# Fitting a nanobody to an acidic surface of ParC

How can a binder grip a surface where acidic side chains sit among alanines and leucines? Burying nonpolar groups is favorable, but stripping water from a carboxylate is costly unless another partner takes its place. A nanobody (VHH) faces this problem on the partitioning-associated protein ParC from Pseudomonadota.

Target sequence: MIAIEPKALQEAADAHLVRGAEIRAAEDGEGLVVIVDLGEDRRVVGLARNRGVRYFQSFDGAAALLLERGISKFAANTVGWTPRTQPKWMKHRGHNCEGLIAAASI

Starting nanobody: EVQLVESGGGLVQPGGSLTLSCAASGSLSNVTLTAWYRQAPGKKRELVAGILSSSFKLYADSVKGRFTISRDNAKNSVYLQMNSLRAEDTAVYYCAVYFSVLEGYRHWGQGTLVTVSS

All structures and binding outcomes here are predicted by computer, and none is measured. Numbering runs sequentially along each chain, without an antibody scheme. Each candidate is built from, and compared with, the best design so far.

## Candidate 1: Phe33, Gly101 and Leu104

The first candidate has phenylalanine in place of Leu33 in CDR1, with glycine in place of Val101 and leucine in place of Gly104 in CDR3. The starting nanobody has no reliable placement, so its contacts are unknown. These replacements are predicted to impair binding and are dropped. The placement stays uncertain, offering no explanation.

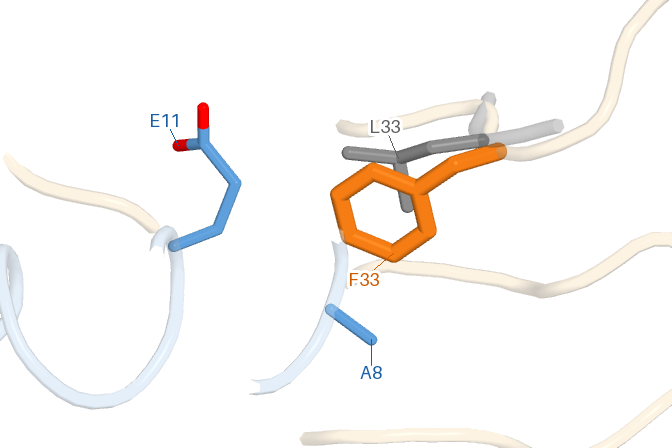
Phenylalanine in place of Leu33 near target Ala8 and Glu11, with the old binder overlaid on the new pose (old side chain gray, new orange, target residues blue). Throughout, dashed lines are the polar contacts of just the one model drawn; the discussion ignores those that don't recur across predictions.

## Candidate 2: Leu57

Next comes leucine in place of Lys57, a CDR2 residue with no assignable partner. Predicted binding is essentially unchanged. Neither version docks convincingly, and the starting design stays.

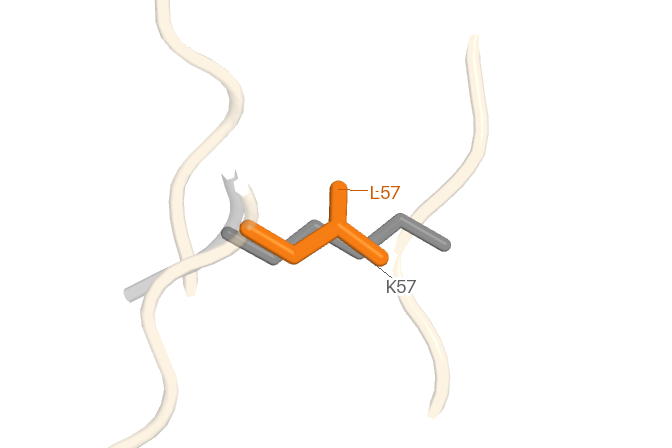
Leucine in place of Lys57, with no target residue near enough to draw.

## Candidate 3: Leu32, Phe33 and Leu98

This candidate puts leucine in place of Thr32, phenylalanine in place of Leu33 and, in CDR3, leucine in place of Tyr98. None of the old residues has a defined contact. The trio is predicted to improve binding and is carried forward.

A clear pose emerges. Leu32 rests against the target's helical Glu11, Asp14 and Ala15, Phe33 against its Ala15 and Leu17, and Leu98 against its Ala15. Enclosing that small methyl group in nonpolar side chains probably helps, though no single replacement can take the credit.

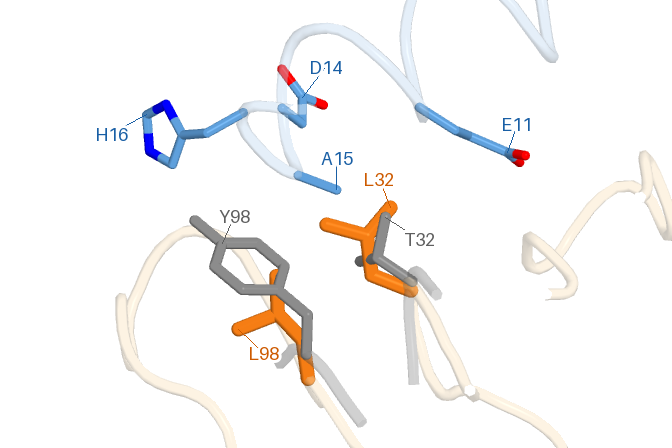
Leucines in place of Tyr98 and Thr32, beside target Glu11, Asp14, Ala15 and His16.

## Candidate 4: Arg32, His52 and Asp56

Arginine goes in place of the helix-facing Leu32, histidine in place of Leu52 and aspartate in place of Phe56. In CDR2, Leu52 touches target Glu11 and Ala12, while Phe56 touches target Ile4, Ala8 and Arg43. The set is predicted to impair binding severely. No dependable pose remains, plausibly because three nonpolar contacts turn polar at once.

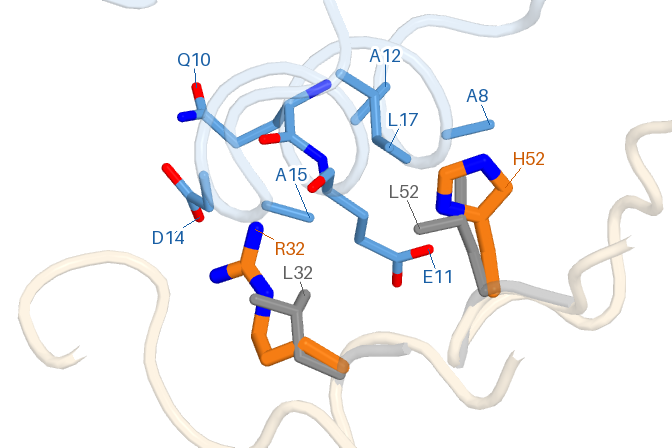
Arginine in place of Leu32 and histidine in place of Leu52, overlaid on the earlier pose near target Glu11, Ala12, Asp14 and Ala15.

## Candidate 5: Gly53 and Ser106

Here glycine stands in place of Ser53, which hydrogen-bonds to target Glu11, and serine in place of CDR3's Arg106, which bonds to the backbone of target Ala15. Together they are predicted to impair binding greatly. The docking becomes uncertain, perhaps because glycine lacks a hydroxyl and serine lacks arginine's reach.

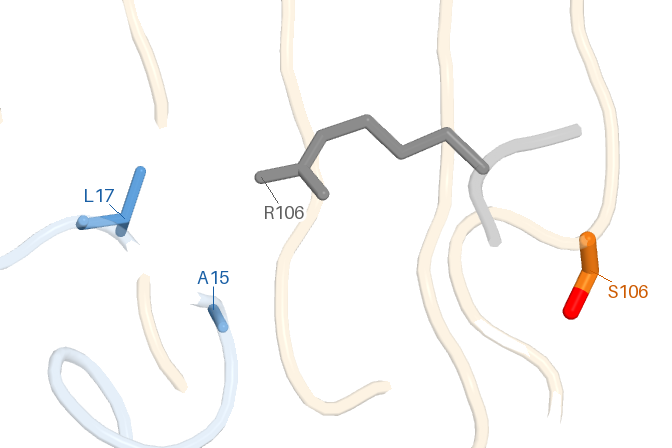
Serine in place of Arg106, overlaid on the earlier pose near target Ala15 and Leu17.

## Candidate 6: His32, Trp54 and Arg58

The replacements are histidine in place of Leu32, tryptophan in place of Ser54 and arginine in place of Leu58. Leu32 covers the helix, Ser54 touches target Lys7 and hydrogen-bonds to target Glu11, and Leu58 meets target Leu38. Predicted binding is heavily impaired, and the pose is unresolved. Tryptophan may crowd a snug polar contact, while the other two may disturb nonpolar packing.

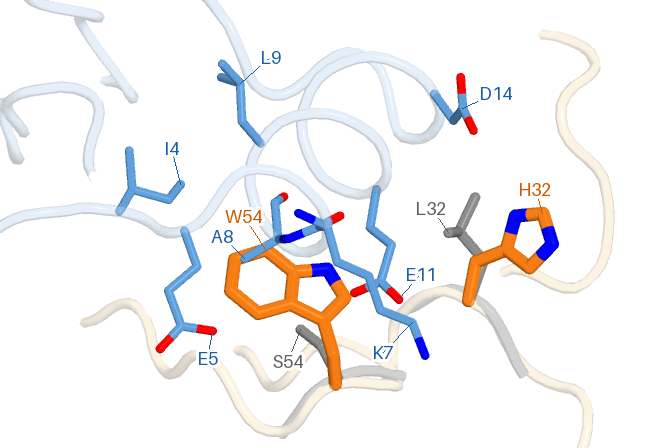
Tryptophan in place of Ser54 and histidine in place of Leu32, overlaid on the earlier pose near target Lys7, Ala8, Glu11 and Asp14.

## Candidate 7: Val56 and Glu105

Valine in place of Phe56 shrinks the side chain lying on target Ile4, Ala8 and Arg43. Glutamate in place of Tyr105 alters a CDR3 position with no consistent partner. This pair is predicted to improve binding greatly, giving a new best design so far.

Val56 touches only target Ala8, but its neighbors gain contacts. Leu52 also reaches that alanine, the Lys57 backbone hydrogen-bonds to target Arg43, and Leu58 meets target Asp41. The smaller residue may let CDR2 settle against the target's strand. Glu105 makes no lasting contact, although it could contribute indirectly.

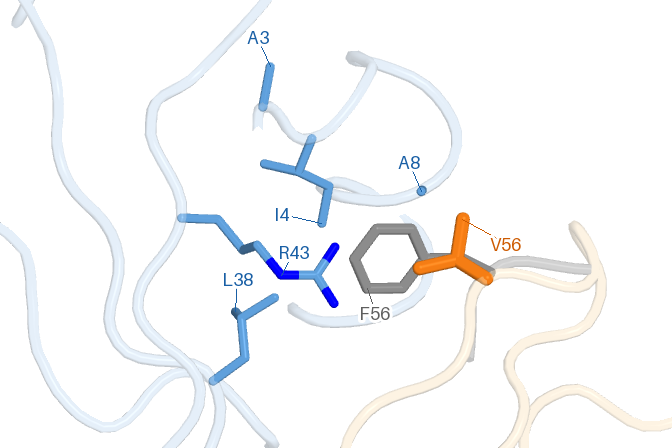
Valine in place of Phe56, among target Ile4, Ala8, Leu38 and Arg43.

## Candidate 8: Ile98

Isoleucine in place of Leu98 moves a branch point in a side chain touching target Ala15. The replacement is predicted to impair binding. That contact survives, so the contacts alone do not explain the loss.

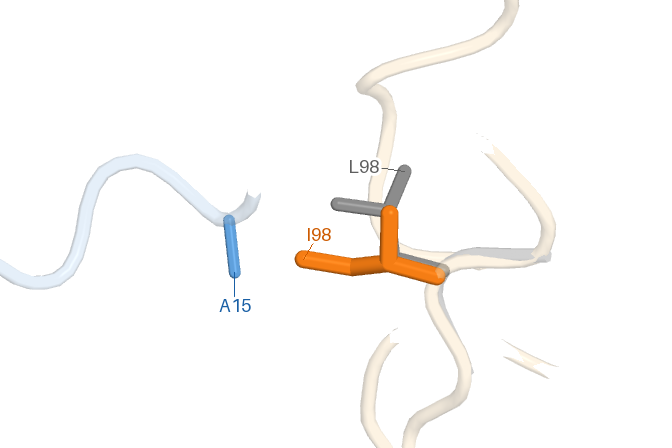
Isoleucine in place of Leu98, beside target Ala15.

## Candidate 9: Glu53 and Asp57

This candidate carries glutamate in place of Ser53, a partner of target Glu11, and aspartate in place of Lys57, whose backbone bonds to target Arg43. It is predicted to impair binding sharply. No trustworthy pose is found, possibly because the acidic site repels the added negative charge.

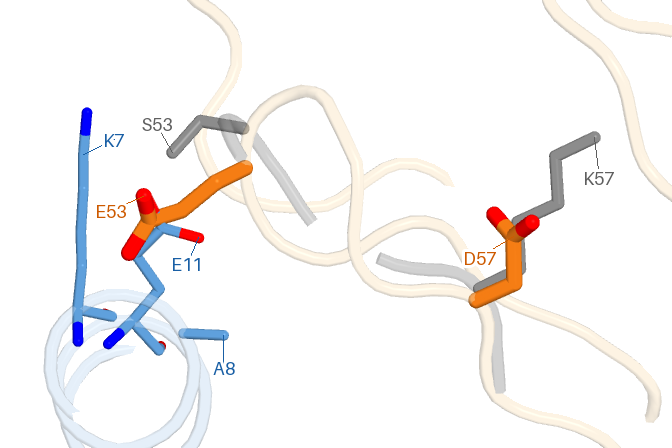
Glutamate in place of Ser53 and aspartate in place of Lys57, overlaid on the earlier pose near target Lys7, Ala8 and Glu11.

## Candidate 10: Lys32, Arg52 and His59

Lysine goes in place of Leu32, arginine in place of Leu52 and histidine in place of Tyr59. Both leucines lie on the target helix, and the Tyr59 backbone bonds to target Asp41. The combination is predicted to impair binding severely, leaving no clear placement. Even beside acids, positive charge seems a poor substitute for leucine packing, though His59 may share the blame.

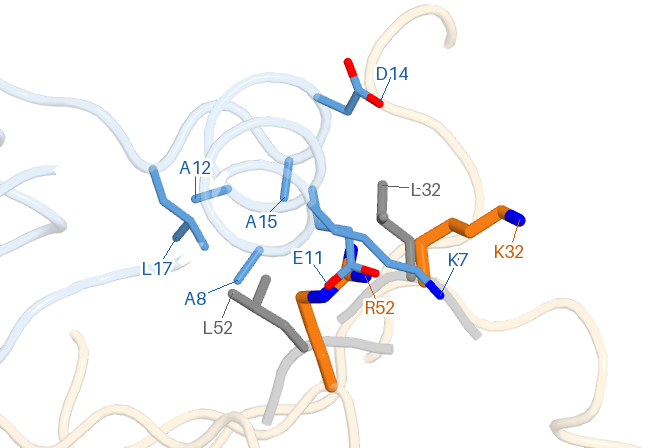
Arginine in place of Leu52 and lysine in place of Leu32, overlaid on the earlier pose near target Ala8, Glu11, Ala12, Asp14 and Ala15.

## Candidate 11: Gly101 and Tyr106

CDR3 receives glycine in place of Val101, which touches target Asp14, and tyrosine in place of Arg106, which bonds to the backbone of target Ala15. These changes are predicted to impair binding. Tyr106 keeps the hydrogen bond while Gly101 has no stable contact, so lost packing or a looser loop may be responsible.

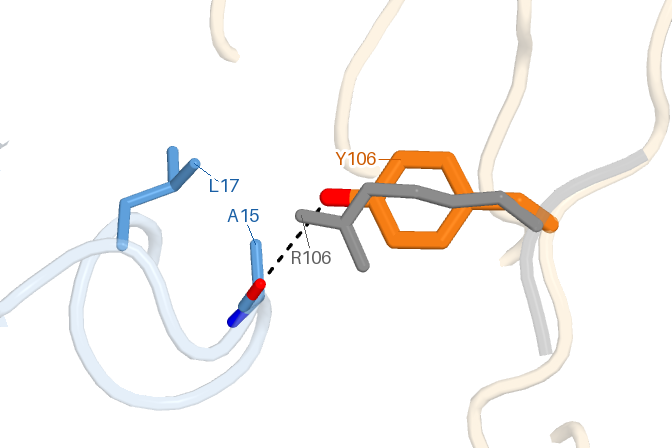
Tyrosine in place of Arg106, beside target Ala15 and Leu17.

## Candidate 12: Ile57

The sole replacement is isoleucine in place of Lys57, which meets target Arg43 through its backbone. Predicted binding is greatly impaired. That bond persists and binder Asp61 gains contact with target Glu40, but Leu58 and Tyr59 both lose target Asp41. Branching near the backbone, or the missing charge, may shift this segment. Leucine's earlier neutrality here came in a design with no defined interface to disturb.

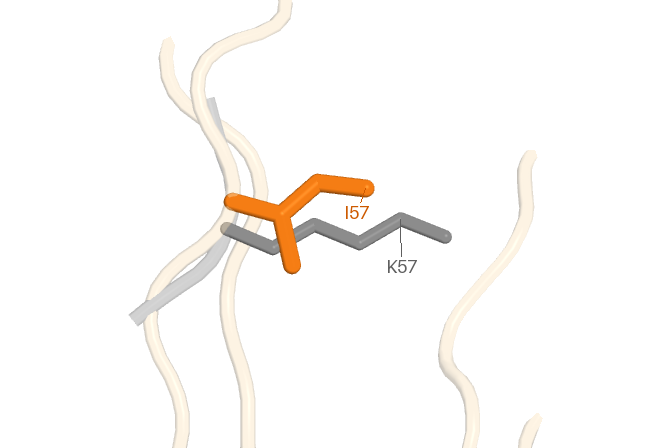
Isoleucine in place of Lys57, with no target residue within drawing range.

## Candidate 13: Arg53 and Trp98

Arginine in place of Ser53 changes a partner of target Glu11, and tryptophan in place of Leu98 enlarges a neighbor of target Ala15. Binding is predicted to stay about the same, so the pair is not kept.

Arg53 lies against target Glu11 and bonds to it through the backbone, while Trp98 touches target Ala15 and His16. Binder Asp61 meets target Glu40 as binder Glu46 leaves its vicinity. However, Phe33 and Arg106 lose their hold on target Ala15, so gains and losses may cancel.

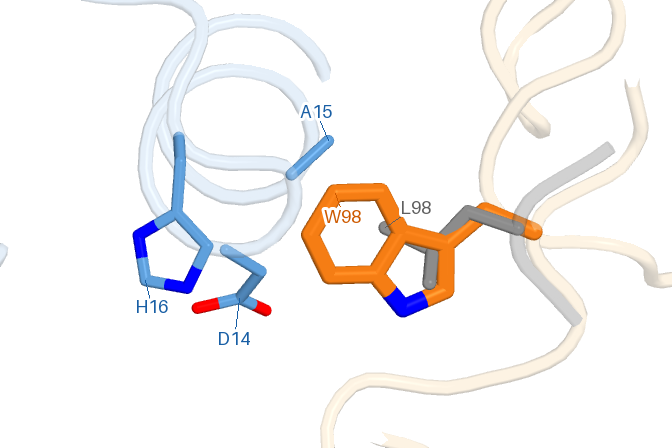
Tryptophan in place of Leu98, beside target Asp14, Ala15 and His16.

## Candidate 14: Asn32

Asparagine in place of Leu32 puts a similarly sized polar group where leucine covers target Glu11, Asp14 and Ala15. This alone is predicted to impair binding greatly. Asn32 only grazes target Glu11 and Ala15, suggesting that the position needs nonpolar surface.

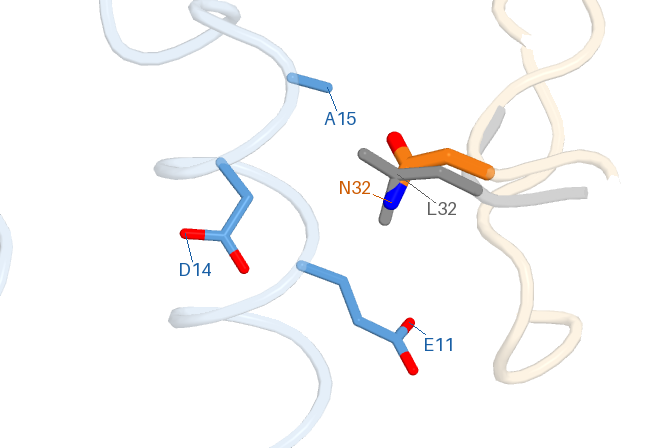
Asparagine in place of Leu32, beside target Glu11, Asp14 and Ala15.

## Candidate 15: Trp33, Val52 and Ser57

This candidate has tryptophan in place of Phe33, valine in place of Leu52 and serine in place of Lys57. On the target, Phe33 contacts Ala15 and Leu17, Leu52 contacts Ala8, Glu11 and Ala12, and Lys57 bonds to Arg43. The set is predicted to impair binding badly, and the pose becomes indeterminate. Tryptophan may be too large or valine too short, and serine's part cannot be separated out.

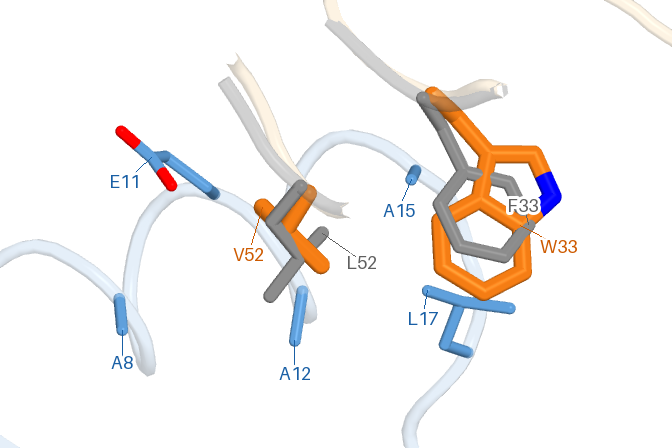
Valine in place of Leu52 and tryptophan in place of Phe33, overlaid on the earlier pose near target Ala8, Glu11, Ala12, Ala15 and Leu17.

## Candidate 16: Asn33

Asparagine in place of Phe33 exchanges the ring over target Ala15 and Leu17 for a small amide. The replacement is predicted to impair binding severely. With no credible docking left, the ring looks like a hydrophobic anchor.

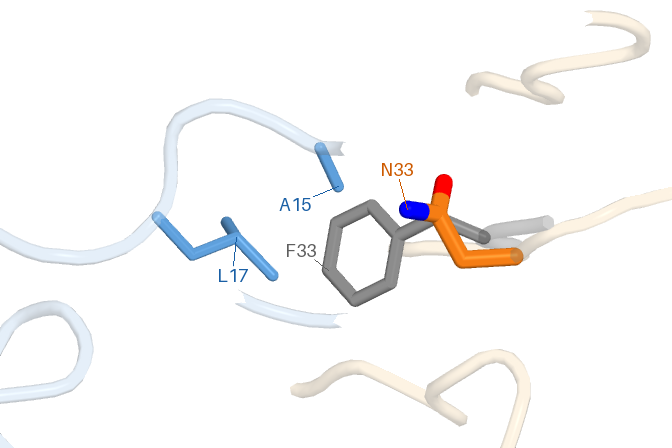
Asparagine in place of Phe33, overlaid on the earlier pose near target Ala15 and Leu17.

## Candidate 17: Arg53

Arginine in place of Ser53, the hydrogen-bond partner of target Glu11, now comes alone. It is predicted to improve binding and is kept. Arg53 bonds to that glutamate through the backbone and lies against it, probably adding buried surface and a complementary charge. By comparison, Trp98 appears to offset this benefit in candidate 13.

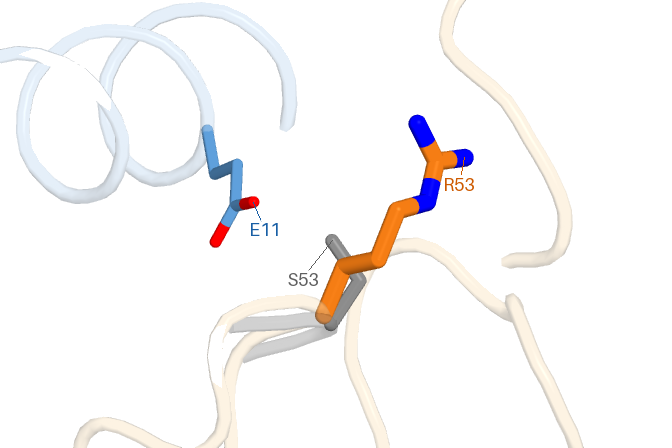
Arginine in place of Ser53, beside target Glu11.

## The resulting design

Candidate 17 is the best overall, with predicted binding far better than at the start. It carries Leu32, Phe33 and Leu98 from candidate 3, Val56 and Glu105 from candidate 7, and Arg53.

Final nanobody: EVQLVESGGGLVQPGGSLTLSCAASGSLSNVLFTAWYRQAPGKKRELVAGILRSSVKLYADSVKGRFTISRDNAKNSVYLQMNSLRAEDTAVYYCAVLFSVLEGERHWGQGTLVTVSS

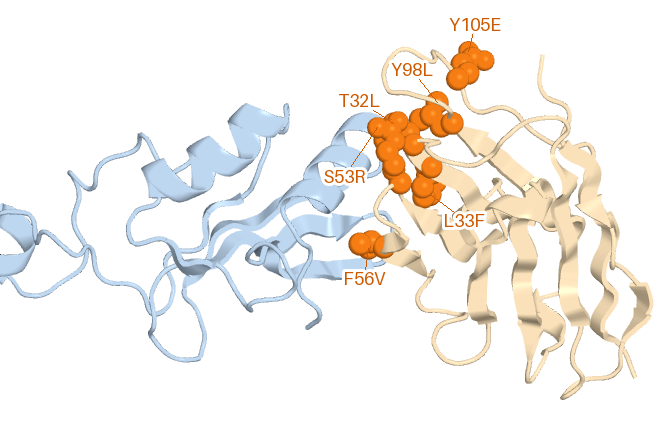
The final complex, with the target pale blue, the binder pale orange and side chains that differ from the start as orange spheres.

## What ParC wants from a binder

The predictions favor well-fitted nonpolar side chains on the target helix, despite its acids. Binder Leu32, Phe33 and Leu98 surround target Ala15, while Leu52 and a compact Val56 cover target Ala8 and Val101 touches target Asp14.

Polar contacts complete the modelled interface. Binder Arg53 and Ser54 engage target Glu11, and Arg106 bonds to the backbone of target Ala15. The backbones of binder Lys57 and Tyr59 hold target Arg43 and Asp41, with Leu58 packed between them and framework Lys64 forming a salt bridge to that aspartate.

The predictions argue most directly against asparagine at binder positions 32 or 33 and isoleucine at 57 or 98. Less directly, they discourage tryptophan at 98, charged or polar residues at 32 and 52, and added acids in CDR2. Positive charge is favored at position 53, where it adds a packing contact without giving up a hydrophobic one.